# Mutating a nanobody against a peptidoglycan-binding protein

Target, a peptidoglycan-binding protein: MAGTAVLLGGALATAPAALAAPAADTCRGVSTVGLYCGYDPGTKWAEQGSKGAHVKEIQALINETTVYRKASGKRLSVDGDFGPATKAAVTWFQWYYIGESASDGIVGPQTWKELRYGKR

Starting nanobody (VHH), numbered sequentially along the chain: QVQLQESGGGLVQSGGSLRLSCAASRNISKMVLSGWYRQAPGNQRELVASIRPFEPPEYVDSVKGRFTISRDIAENTVYLQMNSLNPEDTAVYYCKGAGFIGSTEYDYWGKGTQVTVSS

Predicted structure:
């Protein structure tokens, strides 16, 4: 009697390692979203104290689609918690990619536009 | 051509002060790291102070409390305020910047400015 689970052709997905080490996020262009890292396709306002998937998206975008890691020697934890480290990285991103006057550490429409559609 | 220009060096008596400036030309993309190095005769070039945008500066122990690095982001200029100078601070001081063109990192160095502290 053949084992039915084997005959279903089911993929035995090995669970990804649960280490705290950051798995590199996969970010790519999506025509209706722009650059997208898989956490949140929206553009919800974010600032220090914000929590959620949109914060994970911001953190991943900075890590994987900018020179932030090379420039700072740091990687943001993609934890969905907009803390002081995330604010500093957003402020740096705004300064570097947008301009000094935009460097308030708050992710509003202008910063989302650059995160999603900025050339880099 | 080299696009960092130091100024402010010179001769000063022990206990005196100098302020070094380092201006980057408009052709250099924004620097993500700026710093000052120095080289005394017979020694290797050593870090004095460095600064990243929106982060606290870092100093070598021998200058802490006497030297202050600061940055004018709008003018793309970095400064080194040197107080309580002593003869051991005599050296050529070099400005360094690091930045990117695309994803490629580049270091930029100034030509150096002489600081001489007389006893």
């Amino acid at each position: 009697m053949a084992g039915t689970a084997v005959l279903l052709g089911g993929a035995l997905a090995t669970a990804p390692a649960a280490l705290a080490a950051p798995a590199a996020d996969t970010c790519r262009g999506v025509s209706t979203v722009g650059l997208y890292c898989g956490y949140d396709p929206g553009t919800k306002w974010a600032e220090q104290g914000s929590k959620g998937a949109h914060v994970k998206e911001i953190q991943a975008l900075i890590n994987e689609t900018t020179v932030y890691r090379k420039a700072s020697g740091k990687r943001l934890s993609v934890d969905g918690d907009f803390g002081p480290a995330t604010k500093a990285a957003v402020t740096w991103f705004q300064w570097y990619y947008i301009g000094e006057s935009a460097s308030d550490g708050i992710v509003g429409p202008q910063t989302w536009k650059e995160l999603r559609y900025g050339k880099r | 051509q080299v696009q960092l220009q130091e100024s402010g060096g010179g001769l000063v008596q022990s206990g005196g002060s100098l302020r070094l400036s380092c201006a980057a030309s408009r052709n250099i993309s924004k620097m993500v790291l700026s710093g000052w190095y120095r080289q005394a005769p017979g020694n290797q070039r050593e870090l004095v102070a460095s600064i990243r945008p929106f982060e606290p500066p870092e100093y070598v122990d021998s200058v802490k409390g006497r030297f202050t690095i600061s940055r004018d982001i709008a003018e793309n200029t970095v400064y080194l305020q040197m107080n309580s100078l002593n003869p051991e601070d005599t050296a050529v001081y070099y400005c360094k910047g690091a930045g990117f063109i695309g994803s490629t990192e580049y270091d930029y160095w100034g030509k150096g400015t002489q600081v001489t502290v007389s006893s």

Nothing here has been tested in the laboratory: all structures and all effects on binding are computed predictions.

## 1. R52E + E55N

With R52E + E55N in CDR2, the modelled interface deteriorates relative to the starting design. Originally, binder R52 hydrogen-bonds to the backbone of target A71 and rests against target S72, while binder E55 forms a salt bridge with target K74. The variant cannot be placed reliably on the target, so its contacts are unknown. Reversing one charge and neutralizing the other plausibly removes both polar links, but the two effects cannot be separated. The starting design remains the parent sequence.

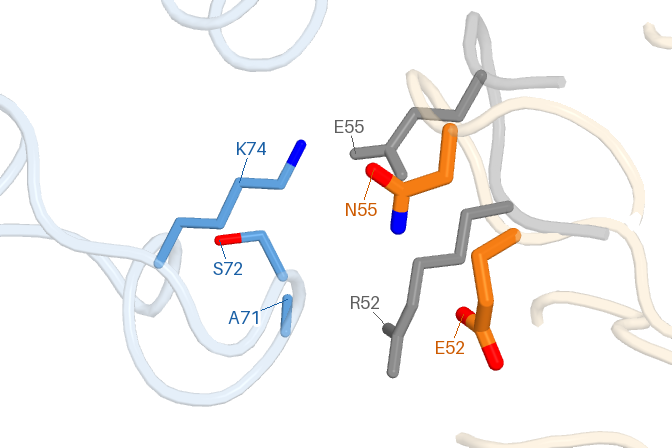
R52E + E55N laid onto the earlier design's pose near target A71, S72 and K74, with old side chains in gray, new ones in orange and target residues in blue. Throughout, dashed lines are the polar contacts of just the one model drawn; the text goes by what most predictions agree on, which may be fewer bonds.

## 2. M31W

M31W, in CDR1, improves the modelled interface. Both the methionine and the tryptophan only graze target W95. Elsewhere, binder K30 and framework residue I73 stop packing against target W95, and binder R52 leaves target S72. These contacts do not explain the gain, which may come from an indirect effect of the bulky indole on the loop. M31W is carried forward into the new parent sequence.

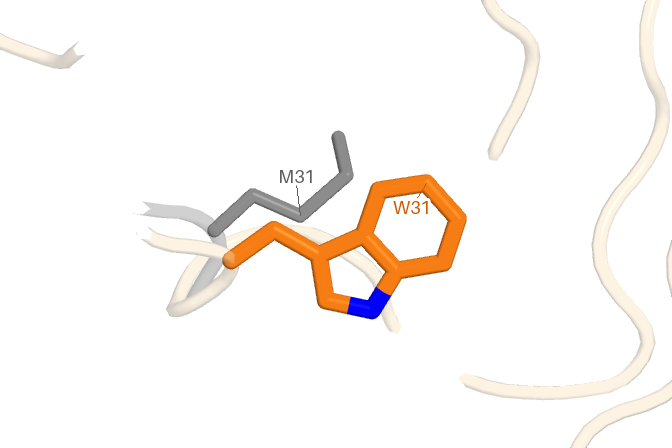
M31W in close-up, with no target residue near enough to be drawn.

## 3. E55Y

The modelled interface deteriorates sharply with E55Y. In the parent sequence, this CDR2 glutamate pairs with the positive charge of target K74. Tyrosine is neutral and larger, and the variant has no dependable docking geometry. A reasonable inference is that this parent relies on the salt bridge, or cannot accommodate a ring here. The mutation is dropped.

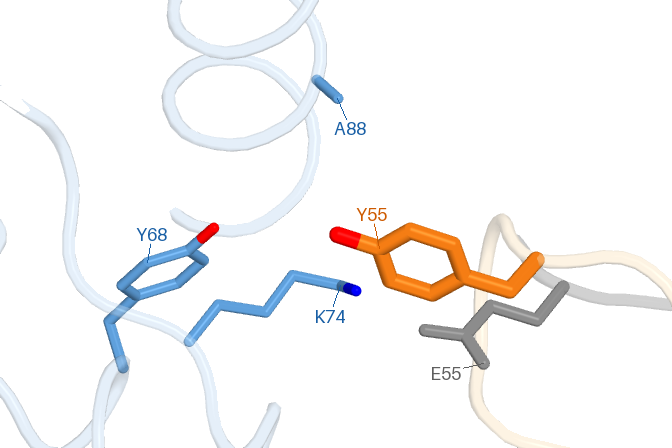
E55Y shown with target Y68, K74 and A88.

## 4. F54Y

F54Y adds a hydroxyl to a CDR2 ring, and the modelled interface deteriorates. Binder F54 lies against T91, W92 and W95 on a target helix. The tyrosine keeps T91 and W95 but loses W92, and gains no hydrogen bond in return. This largely nonpolar patch seems poorly suited to a longer side chain with a polar tip. The parent sequence stays as it is.

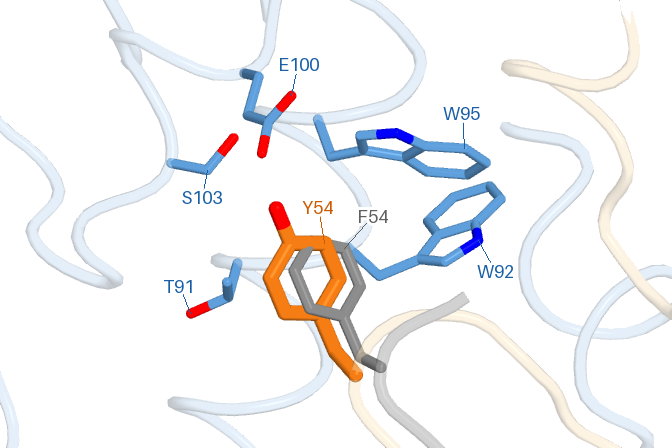
F54Y beside target T91, W92, W95, E100 and S103.

## 5. F100L

Introducing F100L into CDR3 makes the modelled interface deteriorate markedly. Binder F100 covers target V67, K70 and A71, a helical surface where small hydrophobic side chains and the lysine's carbon chain can meet a flat ring. With leucine, the position of the nanobody becomes uncertain. Leucine is also hydrophobic but has less surface, so this parent may depend on the broader face of phenylalanine. F100 is retained.

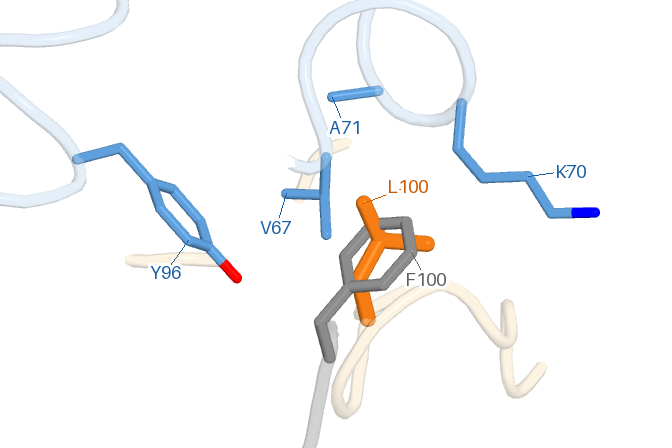
F100L with target V67, K70, A71 and Y96 drawn around it.

## 6. F54P

F54P produces a large improvement in the modelled interface. The proline touches target T91, W92 and W95, just as the phenylalanine did, while the salt bridge between binder E55 and target K74 disappears.

The gain therefore does not come from new partners. Proline rings often stack well against tryptophan, and a second proline directly after binder P53 restricts the CDR2 backbone. A compact, rigid, nonpolar residue may thus fit this patch best, which would also agree with the result for the longer, more polar tyrosine. The parent sequence now carries M31W + F54P.

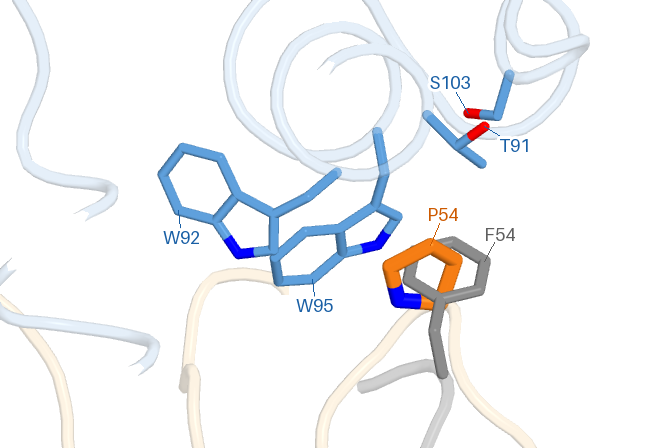
F54P next to target T91, W92, W95 and S103.

## 7. V32W

With V32W in CDR1, the modelled interface deteriorates substantially. Binder V32 sits against target A71 and Y96, whereas the tryptophan loses Y96 and lies against target V67 and A71, a surface already used by CDR3. Binder F100 then loses target A71, and binder S103 loses its backbone hydrogen bond to target K70, although binder E105 comes into contact with that lysine. The indole probably crowds CDR3 out of position. Valine is kept.

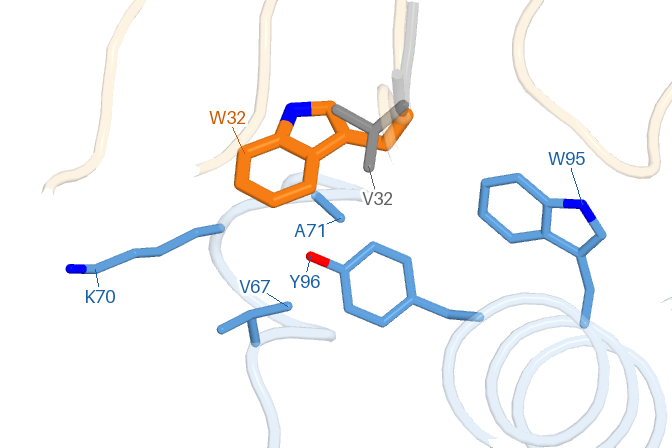
V32W among target V67, K70, A71, W95 and Y96.

## 8. F100L

F100L, now applied to the parent sequence containing P54, again causes a large deterioration of the modelled interface. The phenylalanine's contacts with target V67, K70 and A71 give way to a complex with no well-defined arrangement. The change in CDR2 apparently does not compensate for a smaller side chain at this CDR3 position, and the variant is discarded.

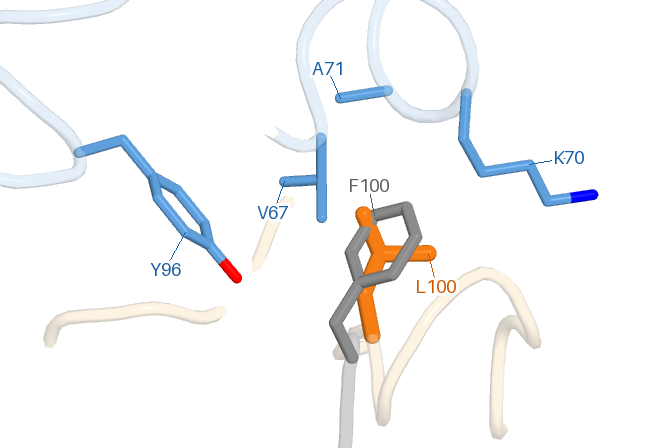
F100L in close-up with target V67, K70, A71 and Y96.

## 9. E55Y + S103W

Combining E55Y in CDR2 with S103W in CDR3 improves the modelled interface. Binder E55, no longer paired with target K74, only brushes target A88. The tyrosine hydrogen-bonds to the backbone of A88 and packs against both A88 and target W92. Binder S103 offers only a backbone hydrogen bond to target K70. The tryptophan preserves that bond and extends its broad ring over target T65, T66 and V67.

E55Y alone was strongly unfavorable in variant 3, where there was still a salt bridge to lose. The difference may reflect the loop shape set by P54, support from W103, or both. Neither mutation is isolated on this parent, so the gain belongs to the pair, and both join the parent sequence.

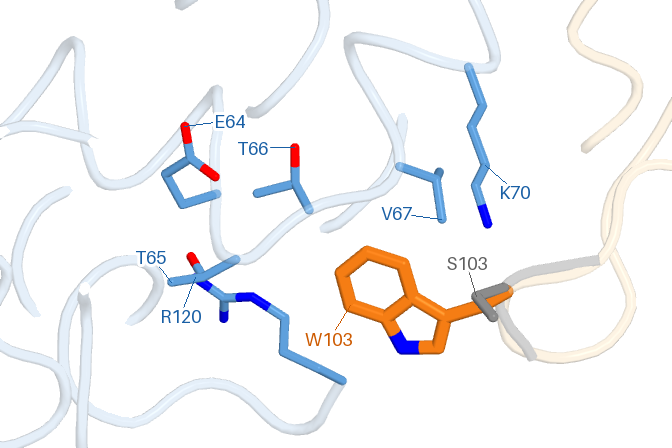
S103W shown with target E64, T65, T66, V67, K70 and R120.

## 10. F100L

When F100L is made in the parent sequence containing Y55 and W103, the modelled interface deteriorates. This time the leucine has a defined position and touches target V67, K70 and A71, as phenylalanine does. However, binder W103 loses its backbone hydrogen bond to target K70. The added aromatic contacts may make the complex more tolerant than in variants 5 and 8, while the phenyl ring still helps to position CDR3. The mutation is not adopted.

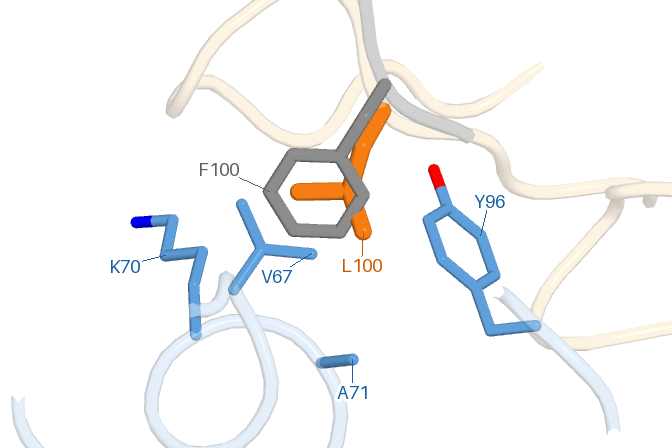
F100L and the surrounding target residues V67, K70, A71 and Y96.

## 11. G99R + F100L

The CDR3 pair G99R + F100L leads to a deterioration of the modelled interface. Neither glycine nor arginine at position 99 makes lasting contact with the target, and L100 retains target V67, K70 and A71. The losses lie in the other loops: binder K30 stops packing against target Y96, binder V32 leaves target A71, and binder R52 loses its hydrogen bond to the A71 backbone. Replacing a flexible glycine may shift the neighboring loops, but F100L is already unfavorable alone, so the arginine's share is unclear. Neither mutation is kept.

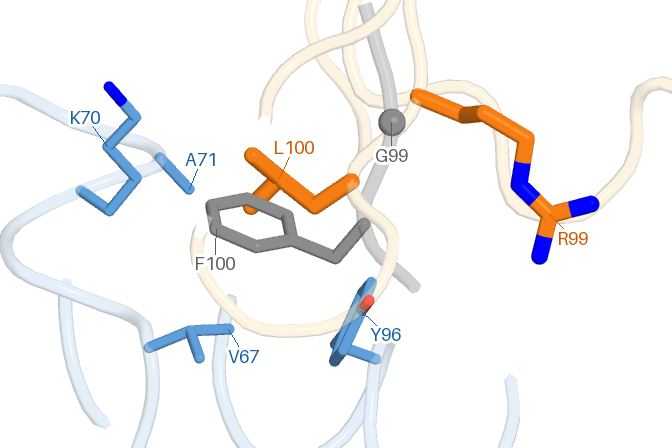
G99R + F100L near target V67, K70, A71 and Y96.

## 12. F100Y

F100Y keeps the aromatic ring, and the modelled interface deteriorates. The tyrosine preserves the packing against target V67, K70 and A71 and adds hydrogen bonds to the backbone of K70 and A71. The contacts alone do not account for the result. One possibility is that moving the hydroxyl out of water costs more than those bonds return. Phenylalanine stays in the parent sequence.

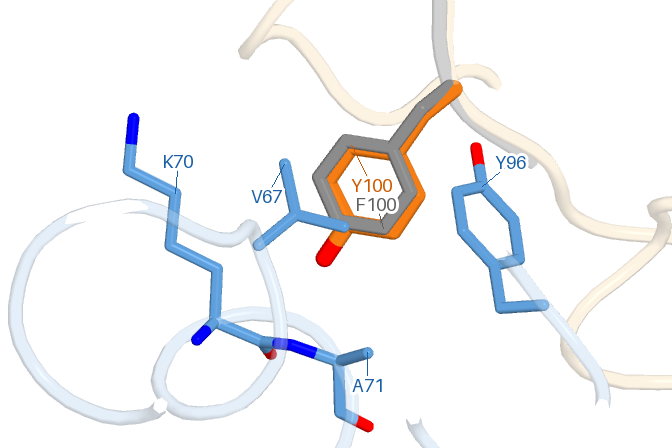
F100Y alongside target V67, K70, A71 and Y96.

## 13. F100L + E105L

F100L + E105L, both in CDR3, leaves the modelled interface essentially unchanged. L100 touches target V67 and A71 but not K70, and binder W103 loses its backbone hydrogen bond to that lysine. At position 105, glutamate and leucine are both at the very edge of contact with target K70. Comparison with variant 10 suggests that E105L offsets the cost of F100L, though the contacts do not show how. With no net gain, the parent sequence is retained.

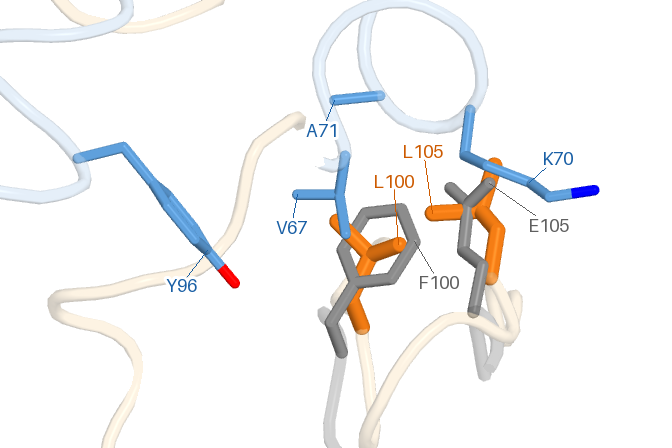
F100L + E105L with target V67, K70, A71 and Y96.

## 14. Y55P

The modelled interface deteriorates severely with Y55P. Binder Y55 bonds to the backbone of target A88 and packs against A88 and W92, whereas the proline makes no sustained contact. Neighboring binder P54 also loses target W95. Proline lacks the tyrosine's reach and hydroxyl, and a third consecutive proline may distort CDR2. Y55 is kept.

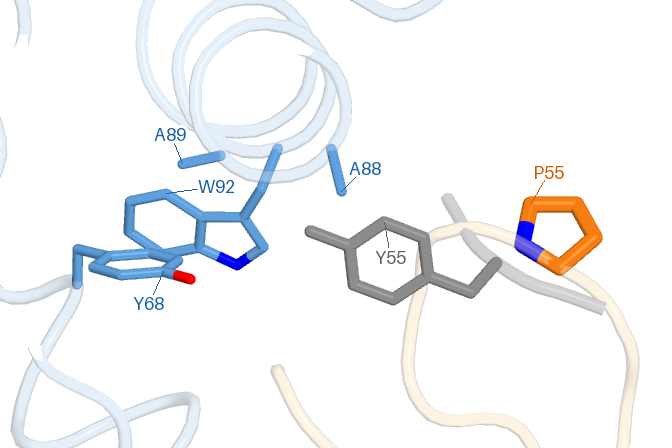
Y55P beside target Y68, A88, A89 and W92.

## 15. S34T + A98S

S34T in CDR1 together with A98S in CDR3 makes no appreciable difference to the modelled interface. Neither position engages the target consistently, before or after mutation. These small additions, a methyl and a hydroxyl, appear to be tolerated away from the contact surface. They are not carried forward.

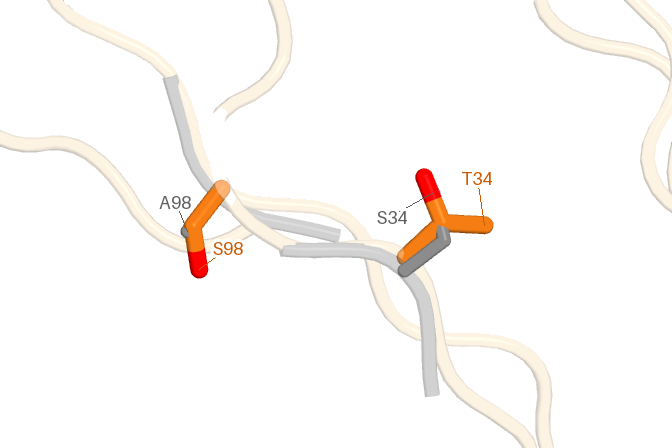
S34T + A98S, with no target residue close enough to appear.

## 16. Y55L + F100I

Y55L + F100I replaces two aromatic residues with aliphatic ones, and the modelled interface deteriorates greatly. L55 holds none of the tyrosine's contacts with target A88 and W92. I100 still meets target V67, K70 and A71, but binder W103 loses its backbone hydrogen bond to K70, while binder E105 moves against that lysine. The losses resemble those of variants 14 and 10, so both mutations may contribute, although neither is tested alone. The parent sequence is unchanged.

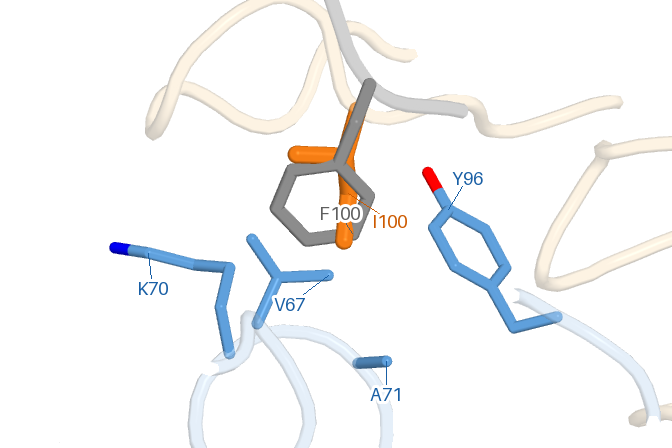
F100I shown with target V67, K70, A71 and Y96.

## 17. P53G

After P53G in CDR2, the modelled interface is about the same. Binder P53 rests against target W95, while the glycine comes only fleetingly near target W92 and W95. Binder R52 also loses its hydrogen bond to the backbone of target A71. These interactions seem dispensable in this parent, perhaps because P54 and Y55 hold the loop on the target. Proline is retained.

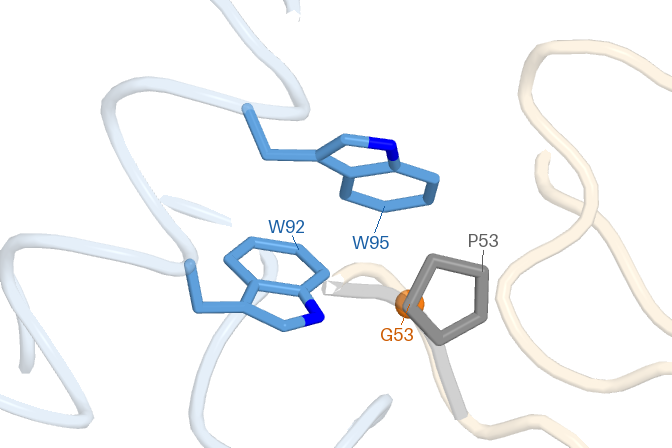
P53G near target W92 and W95.

## 18. S34T

With S34T alone, the modelled interface holds steady. Neither serine nor threonine at this CDR1 position keeps contact with the target, consistent with the neutral result of variant 15. The parent sequence keeps its serine.

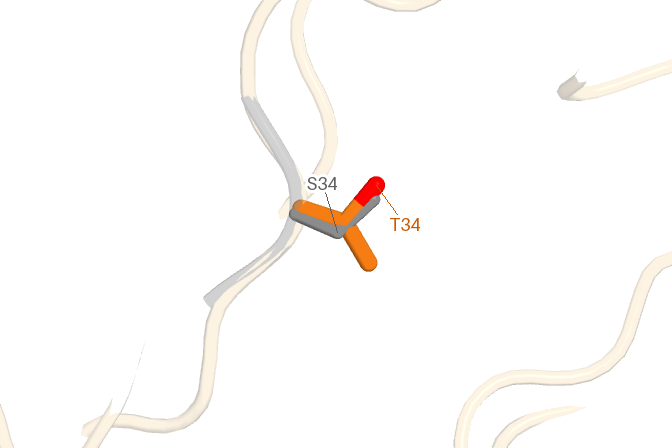
S34T in close-up, with no target residue within drawing range.

## Overall best design

The best design carries M31W + F54P + E55Y + S103W. Its modelled interface is greatly improved over that of the starting nanobody and is predicted with confidence.

Final sequence: QVQLQESGGGLVQSGGSLRLSCAASRNISKWVLSGWYRQAPGNQRELVASIRPPYPPEYVDSVKGRFTISRDIAENTVYLQMNSLNPEDTAVYYCKGAGFIGWTEYDYWGKGTQVTVSS

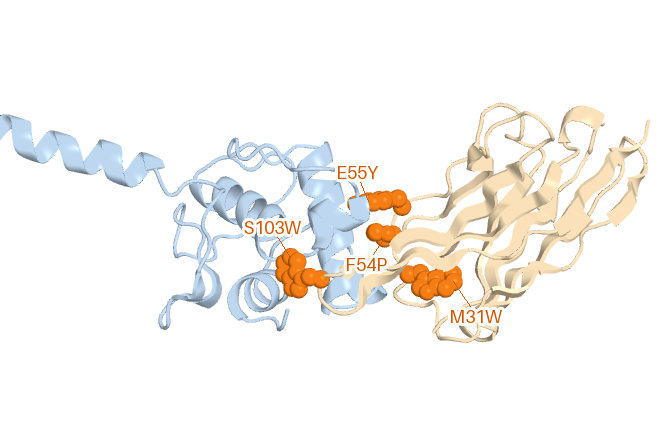
The whole final complex, with the target in pale blue, the binder in pale orange and the side chains that differ from the start as orange spheres.

## What the target wants from a binder

The predictions favor a binder that covers two largely nonpolar, mostly helical patches and forms hydrogen bonds to the target backbone. On the patch formed by target A88, T91, W92 and W95, CDR2 does best with a compact, rigid proline at position 54. Tyrosine at position 55 reaches target A88 and W92, but it is favorable only in designs that also contain P54 and W103.

On the patch running from target T65 to A71, the predictions favor phenylalanine at binder position 100, against V67, K70 and A71. The tryptophan at position 103, introduced together with Y55, covers target T65, T66 and V67 while its backbone bonds to K70. Between the patches, a small hydrophobic residue at binder position 32 suits target A71 and Y96. Binder K30 and R52 add hydrogen bonds to the backbone of target Y96 and A71, respectively, although the latter appears dispensable. Tryptophan is favored over methionine at position 31 for reasons the contacts do not reveal, and positions 34, 53 and 98 tolerate the small changes tried.

The models argue against a bulky ring at position 32, a hydroxyl on the ring at position 54 or 100, and replacing Y55 with a residue that cannot reach A88 and W92. Aliphatic substitutes for F100 are also best avoided, since they break even only when leucine is paired with E105L. Throughout, the predictions favor side chains that fit without displacing their neighbors, and an extra hydrogen bond does not by itself assure an improvement.